# Mutations in an antibody Fv against a viral junction-cleaving nuclease

## The starting design

The starting design was an antibody Fv modelled against the crossover junction endodeoxyribonuclease of Sulfolobus islandicus rod-shaped virus 1, where it lay across several strands and their neighbouring loops and helices. Every structure and effect described here was computed, and none came from a binding measurement.

Target sequence: MNIRQSGKYYEYKTLEILEKNGFKALRIPVSGTGKQALPDLIATKNNTIYPIEVKSTSKDVVTVRNFQIEKLFKFCEIFNFCECHPLVTVYYKKYKIVIVYELSQDVRTKEKIKFKYGINS

Starting design: VH: QVQLVQSGAEVKKPGASVKVSCKGSGYIFISQLIHWVRQAPGQRLEWIGEINPANDETKYNQKFKGRVTLTVDISASTAYMELSSLRSEDTAVYYCARFVKEPNETGYLIWGQGTLVTVSS VL: DVVMTQSPLSLPVTPGEPASISCRSSQSLVDSDGLNDLNWYLQKPGQSPQLLIYGVSNRASGVPDRFSGSGSGTDFTLKISRVEAEDVGVYYCMQSFQLPFTFGQGTKVEIK

The predicted pose of the binder on its target:
Amino acid sequence: MNIRQSGKYYEYKTLEILEKNGFKALRIPVSGTGKQALPDLIATKNNTIYPIEVKSTSKDVVTVRNFQIEKLFKFCEIFNFCECHPLVTVYYKKYKIVIVYELSQDVRTKEKIKFKYGINS
Amino acid sequence: QVQLVQSGAEVKKPGASVKVSCKGSGYIFISQLIHWVRQAPGQRLEWIGEINPANDETKYNQKFKGRVTLTVDISASTAYMELSSLRSEDTAVYYCARFVKEPNETGYLIWGQGTLVTVSS
Amino acid sequence: DVVMTQSPLSLPVTPGEPASISCRSSQSLVDSDGLNDLNWYLQKPGQSPQLLIYGVSNRASGVPDRFSGSGSGTDFTLKISRVEAEDVGVYYCMQSFQLPFTFGQGTKVEIK
Repeated sequence: MNIRQSGKYYEYKTLEILEKNGFKALRIPVSGTGKQALPDLIATKNNTIYPIEVKSTSKDVVTVRNFQIEKLFKFCEIFNFCECHPLVTVYYKKYKIVIVYELSQDVRTKEKIKFKYGINS
Repeated sequence: QVQLVQSGAEVKKPGASVKVSCKGSGYIFISQLIHWVRQAPGQRLEWIGEINPANDETKYNQKFKGRVTLTVDISASTAYMELSSLRSEDTAVYYCARFVKEPNETGYLIWGQGTLVTVSS
Repeated sequence: DVVMTQSPLSLPVTPGEPASISCRSSQSLVDSDGLNDLNWYLQKPGQSPQLLIYGVSNRASGVPDRFSGSGSGTDFTLKISRVEAEDVGVYYCMQSFQLPFTFGQGTKVEIK
């Protein structure tokens, strides 16, 4: 599996899970290019927009840097007419599962954000 | 507003089964584990098990293994606990709770209102 | 299983005076990130448990600052600086370090 196929694969698996859960979602091609970073995916449900950063890991943990989170909050700033809530999704390869993490404003002050699978391992 | 709302009180005879429902609203249902805990009169709070709504994976307290089944209906945002072969000592208030874990923080439970199950002849 | 031990089990208090509740775990609750996975709940009469403090010392939203928590490893304390009438109920410590989650016996706080 090459790097390109790997990254795209997890984004499509995430779309699949979101749609099973009543979201409408689409992938943003070439996200992270240009002067304004874009989310990997956009999803909607009810009156809410969800910009999404997609991660995958072979471990039980992934660390995300602040700029990857902040771009989602900045994206929400253009949507002043509806609710907008940033998400991080993590595909845990060991378990073949996508976990959805809804981000609070509190994470914006942290330099690194750690997402872990399960209670404690 | 985030809520867990449980089904109403139940009265059962020994040997019967009970199925308690727990409906979540105001959050992304698949993003948080659902735990079940019971409180019998004069006894400690007792963890029963957990279910991951994203993939239906369950973990059970060994004490209840074989008698308890946890399930979810994602389309209804509802978790269920079924306890079979009821005994008088199963008389308790049964709580569902969502496991909340912000990044870089300790996880904790946020509880539904509870469901009284009374087992008597 | 991690055994959680609270003391005292009954705590009659005079309004306006301080109260202190001890919780001891049978093993360290320090996780791989250095966090102590210890939480405090209050169950008021006729209600479900409500989160007071998570991760030893962090007050939950809406919890008055008269509630404070301290401790590490195996020894933890909840303090109420000035007990008020609405503080009556049963207080539980809870470990979220490992499954099964376990709770202390509860401390019943009541006005004398």

Residues are numbered sequentially along each chain, not by an antibody convention. In CDR-H1, heavy-chain Ile28, Ile30 and Ser31 covered a largely hydrophobic patch formed by target Asn21, Phe23, Tyr50, Leu87 and Val100, while CDR-H2 rested on target Ile97. In CDR-H3, heavy-chain Pro103 sat against target Val107, Ile113 and Phe115, and heavy-chain Asn104 hydrogen-bonded to the adjacent target backbone. Heavy-chain Phe99 joined light-chain Leu99 and Phe101 around target Ile119, and light-chain Asp33 formed salt bridges with target Lys114 and Lys116.

## Heavy-chain Leu33→Phe and light-chain Leu35→Asp

With heavy-chain Leu33→Phe and light-chain Leu35→Asp together, computed binding went up, and this mutant became the best design so far. Neither position, in CDR-H1 and CDR-L1 respectively, held a persistent target contact before or after. The contacts therefore did not explain the gain, and neither mutation could be credited alone.

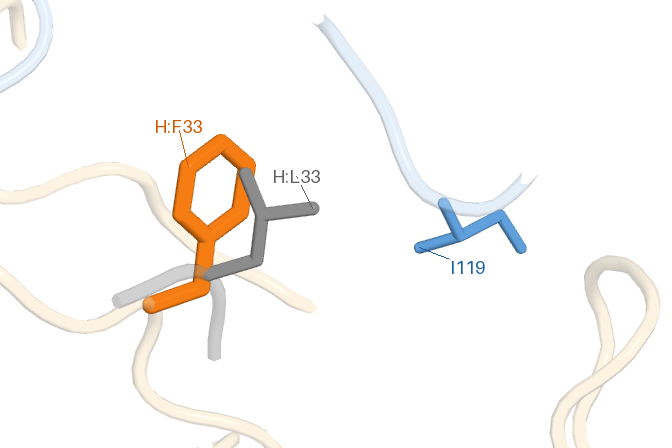
Heavy-chain Leu33→Phe, with the old side chain in gray, the new one in orange and target Ile119 in blue. Each close-up shows one of several predicted models, with close polar atoms joined by dashes; the text counts only contacts that most of the models share.

## Heavy-chain Asn55→Gln

Heavy-chain Asn55→Gln was predicted to impair binding and was not kept. The longer amide in CDR-H2 retained the contact with target Ile97, reached target Ile17 and hydrogen-bonded to the backbone of target Val98. Contacts elsewhere were reshuffled, and the losses, including the salt bridge from heavy-chain Glu105 to target Lys110, may have outweighed the gains.

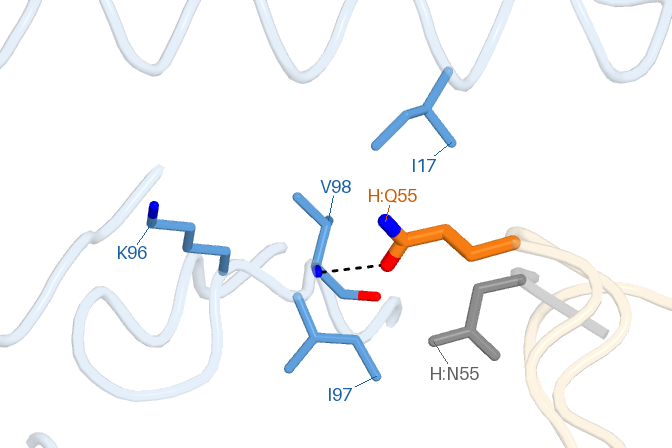
Heavy-chain Asn55→Gln with target Ile17, Lys96, Ile97 and Val98.

## Heavy-chain Ser31→Trp and Pro103→Phe

The mutant combining heavy-chain Ser31→Trp and Pro103→Phe was expected to be a far weaker binder and was dropped. The serine had lain against target Val100, and the proline against target Val107, Ile113 and Phe115, with a backbone hydrogen bond to target Lys110. The mutant could not be placed reliably on the target. Large aromatic rings may have crowded these sites, but either mutation or both could have been responsible.

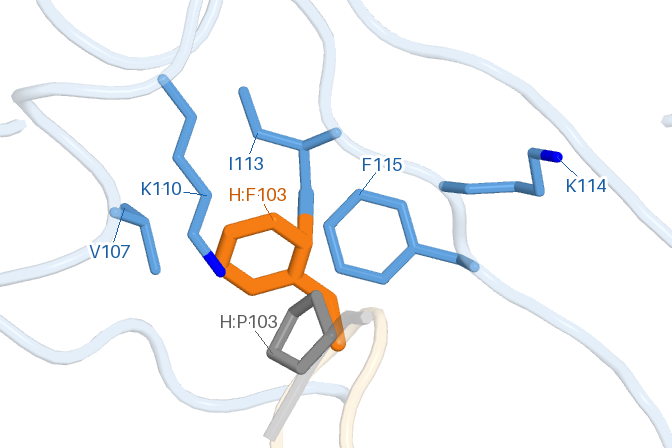
Heavy-chain Pro103→Phe with target Val107, Lys110, Ile113 and Phe115.

## Light-chain Phe101→Met

Light-chain Phe101→Met was predicted to be neutral, so phenylalanine stayed. Both side chains reached from CDR-L3 to target Ile119, suggesting that a flexible hydrophobic group could stand in for the ring here.

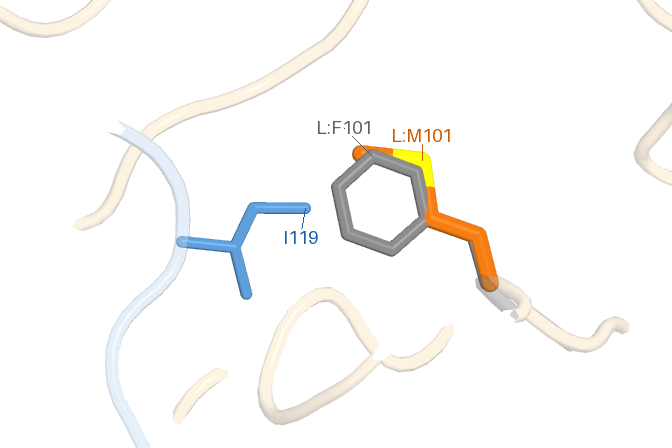
Light-chain Phe101→Met with target Ile119, the old binder superimposed on the new pose.

## Heavy-chain Asn104→Arg and light-chain Ser32→Asp

Pairing heavy-chain Asn104→Arg with light-chain Ser32→Asp sent computed binding sharply down, and neither was retained. The asparagine had hydrogen-bonded to the backbone of target Lys112 and Lys114, while the serine only grazed target Lys116. No dependable model of the mutant complex emerged. A long, positive arginine might fit poorly beside a lysine-rich strand, although its effect was not separated from that of the aspartate.

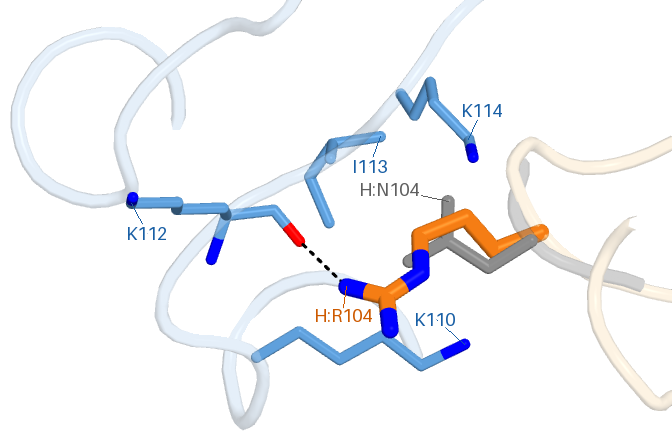
Heavy-chain Asn104→Arg with target Lys110, Lys112, Ile113 and Lys114.

## Heavy-chain Asn52→Leu

Heavy-chain Asn52→Leu left computed binding about the same, and the best design so far stood. In CDR-H2, asparagine had only brushed target Ile97 and Ile99, whereas leucine settled against the latter. That hydrophobic match may have been offset by the loss of hydrogen bonds from CDR-H3 to target Ser104 and Lys110.

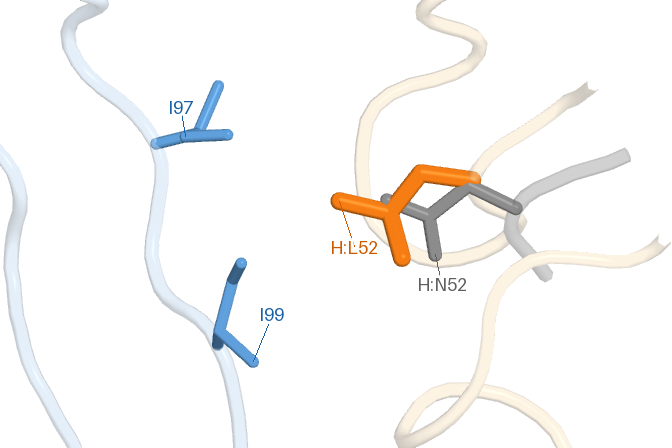
Heavy-chain Asn52→Leu with target Ile97 and Ile99.

## Heavy-chain Ile30→Thr and Phe99→His

Together, heavy-chain Ile30→Thr and Phe99→His were neither favored nor disfavored by the calculation, and the pair was not adopted. Isoleucine had contacted target Asn21 and Val100; threonine hydrogen-bonded to the asparagine but gave up the valine. Histidine rested on target Ile119 as phenylalanine had. The Fv shifted, bringing more of CDR-H1 onto target Asn21 and losing contact with target Leu87, apparently an even trade.

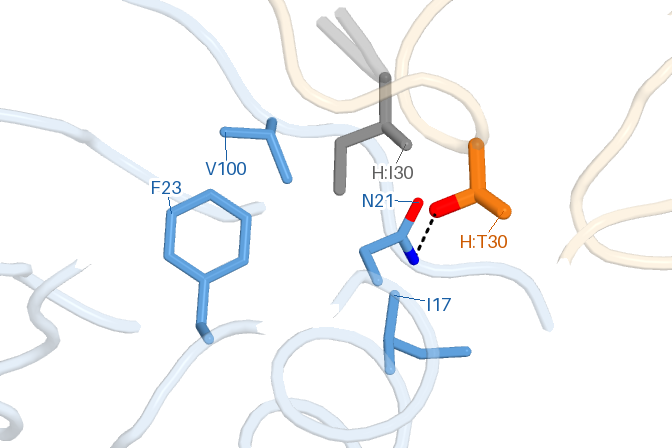
Heavy-chain Ile30→Thr with target Ile17, Asn21, Phe23 and Val100.

## Heavy-chain Phe99→His

On its own, heavy-chain Phe99→His was predicted to be slightly beneficial, and it was carried forward. Histidine touched target Ile119 more lightly than phenylalanine had in this model, so the gain may have been indirect. Hydrogen bonds involving backbone atoms appeared at target Glu102, Lys114 and Tyr117, while those to target Ser104 and Lys110 disappeared. Comparison with the preceding mutant suggested that heavy-chain Ile30→Thr had cancelled this small benefit.

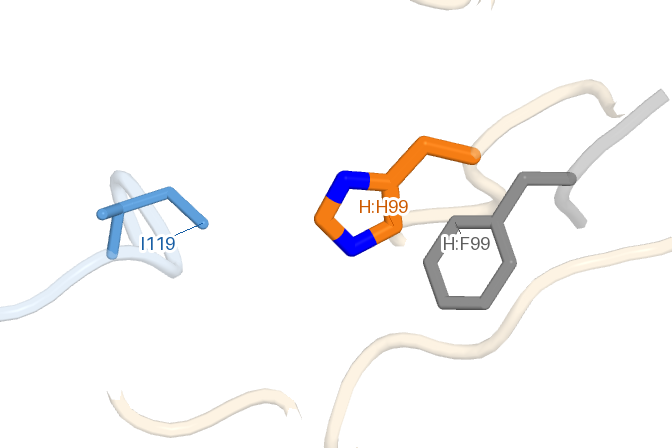
Heavy-chain Phe99→His with target Ile119.

## Heavy-chain Asn52→Leu in the presence of heavy-chain His99

Made in the design that now carried heavy-chain His99, heavy-chain Asn52→Leu was predicted to improve binding and gave the new best design so far. Asparagine had skimmed target Ile97 and Val98, and leucine added only a glancing contact with target Ile99. A nonpolar side chain plausibly suited this hydrophobic strand, but such faint contacts did not fully explain the gain. The same mutation had been neutral earlier, so its predicted value depended on the surrounding sequence.

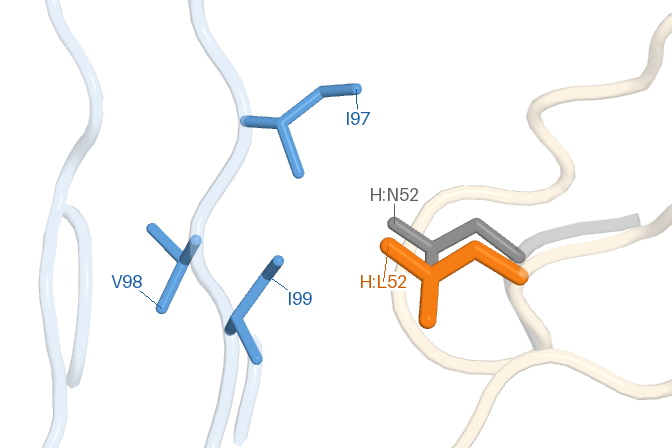
Heavy-chain Asn52→Leu with target Ile97, Val98 and Ile99.

## Heavy-chain Ile30→His

Heavy-chain Ile30→His was strongly disfavored by the calculation and was discarded. Isoleucine had nestled against target Asn21 and Phe23; histidine instead met target Ile17, while its backbone hydrogen-bonded to target Asn21. The Fv moved, and heavy-chain Ile28 found new neighbours at the expense of its packing on target Tyr50 and Leu87 and its hydrogen bond to target Glu102. The polar ring probably displaced CDR-H1 from its preferred seat.

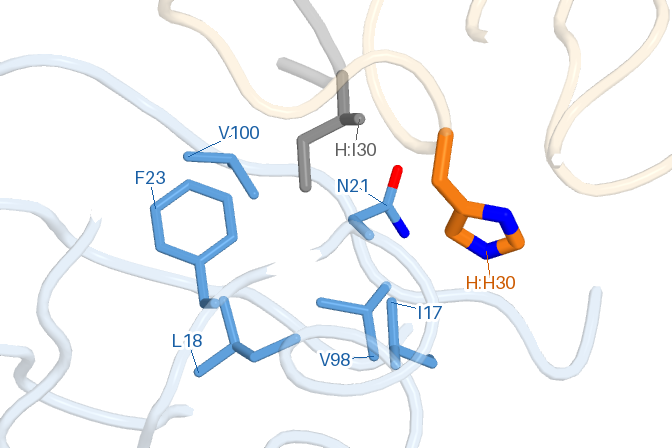
Heavy-chain Ile30→His with target Ile17, Leu18, Asn21 and Phe23.

## Light-chain Ser32→His

After light-chain Ser32→His, computed binding was essentially unchanged, and serine remained. Either residue at this CDR-L1 position made only marginal contact with target Asn120, consistent with a peripheral role.

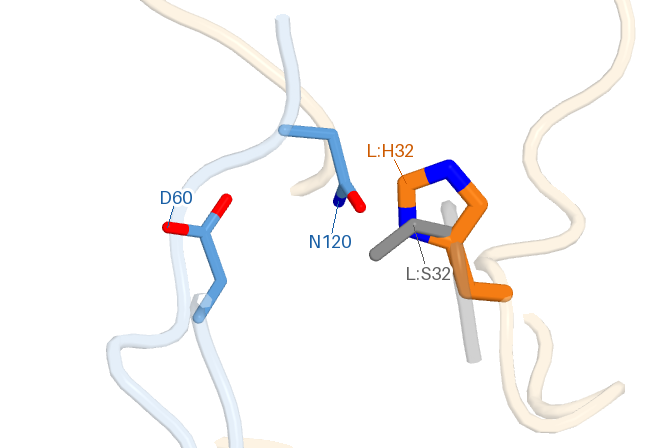
Light-chain Ser32→His with target Asp60 and Asn120.

## Heavy-chain Ala54→Leu

Heavy-chain Ala54→Leu was predicted to be deleterious, so alanine was kept. Leucine preserved this CDR-H2 position's backbone hydrogen bond to target Asn21 and added packing against target Ile17, Asn21 and Val98. However, heavy-chain Ile74 in the framework lost its contact with target Asn21. The larger side chain may have crowded a space that alanine already fitted.

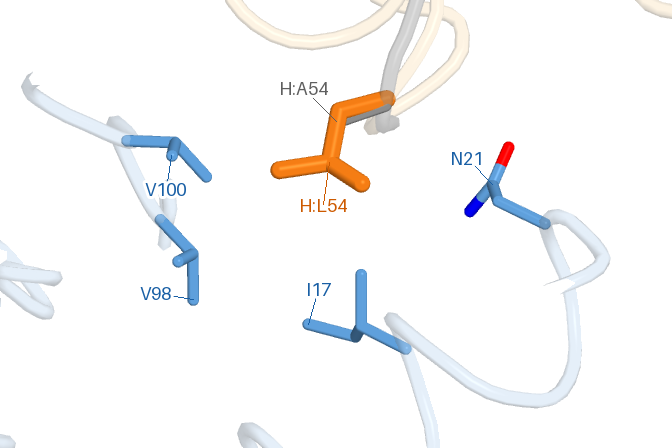
Heavy-chain Ala54→Leu with target Ile17, Asn21, Val98 and Val100.

## Heavy-chain His99→Val

With heavy-chain His99→Val, computed binding went down steeply, and histidine was retained. Both residues lay against target Ile119 in this comparison, so that contact did not explain the drop. Nearby, heavy-chain Lys101 lost its hydrogen bond to the backbone of target Tyr117 and came close to the like charge of target Lys116. A flat ring, whether histidine or phenylalanine, may have supported the shape of CDR-H3 better than branched valine.

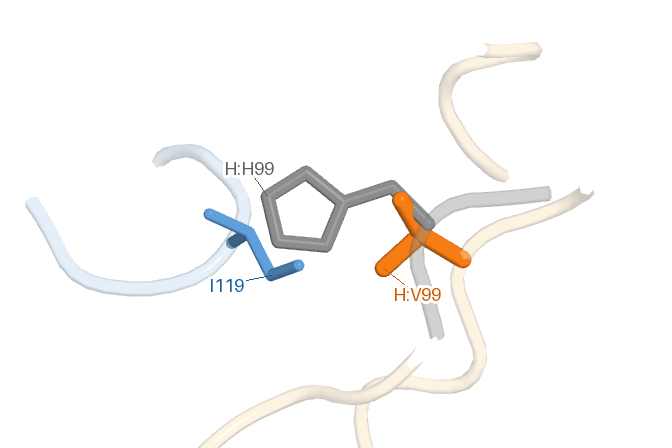
Heavy-chain His99→Val with target Ile119.

## Heavy-chain Ile28→Val and Asn55→Tyr

The mutant carrying heavy-chain Ile28→Val and Asn55→Tyr was expected to bind about as well as the best design so far and did not replace it. The shorter valine kept the contacts with target Tyr50 and Glu102 but no longer reached target Leu87. Tyrosine turned faint contacts with target Ile17, Ile97 and Val98 into firm ones and hydrogen-bonded to the backbone of that valine. The two effects may have cancelled, or both may have been small.

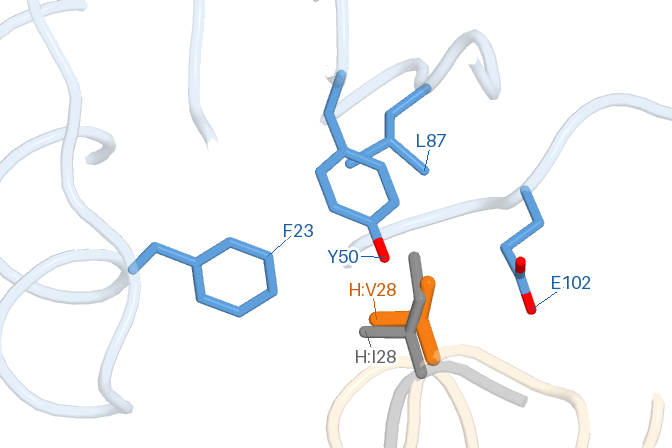
Heavy-chain Ile28→Val with target Phe23, Tyr50, Leu87 and Glu102.

## The final design

The best design overall carried heavy-chain Leu33→Phe, Asn52→Leu and Phe99→His together with light-chain Leu35→Asp. It was expected to be a far stronger binder than the start, and its interface was modelled with confidence. In this model, light-chain Asp35 formed a salt bridge with target Lys116.

Final design: VH: QVQLVQSGAEVKKPGASVKVSCKGSGYIFISQFIHWVRQAPGQRLEWIGEILPANDETKYNQKFKGRVTLTVDISASTAYMELSSLRSEDTAVYYCARHVKEPNETGYLIWGQGTLVTVSS VL: DVVMTQSPLSLPVTPGEPASISCRSSQSLVDSDGDNDLNWYLQKPGQSPQLLIYGVSNRASGVPDRFSGSGSGTDFTLKISRVEAEDVGVYYCMQSFQLPFTFGQGTKVEIK

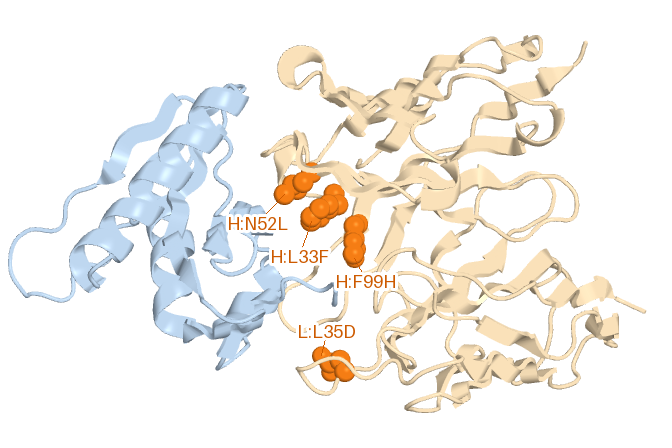
The final complex, with the target in pale blue, the binder in pale orange and side chains that differ from the start as orange spheres.

## What this target wanted from a binder

The predictions favored designs that covered the target's hydrophobic patches with closely fitting side chains. Aliphatic heavy-chain Ile28 and Ile30 covered target Phe23, Tyr50 and Leu87, and compact heavy-chain Pro103 met target Val107, Ile113 and Phe115. Around target Ile119, a ring was preferred at heavy-chain position 99, with histidine slightly ahead, while light-chain position 101 accepted phenylalanine or methionine. Leucine at heavy-chain position 52 helped once that histidine was present.

The favored designs also offered a small amide, heavy-chain Asn104, to the backbone of target Lys112 and Lys114. In the final design, light-chain Asp31, Asp33 and Asp35 supplied negative charge to the patch formed by target Lys114 and Lys116, although light-chain Asp35 was tested only together with heavy-chain Phe33.

The calculations argued against histidine at heavy-chain position 30, leucine at 54, glutamine at 55 and valine at 99. They also disfavored heavy-chain Trp31 with Phe103, and heavy-chain Arg104 with light-chain Asp32, each judged only as a pair. Overall, the predictions favored preserving the seating of CDR-H1 and CDR-H3 over enlarging side chains for extra local contact.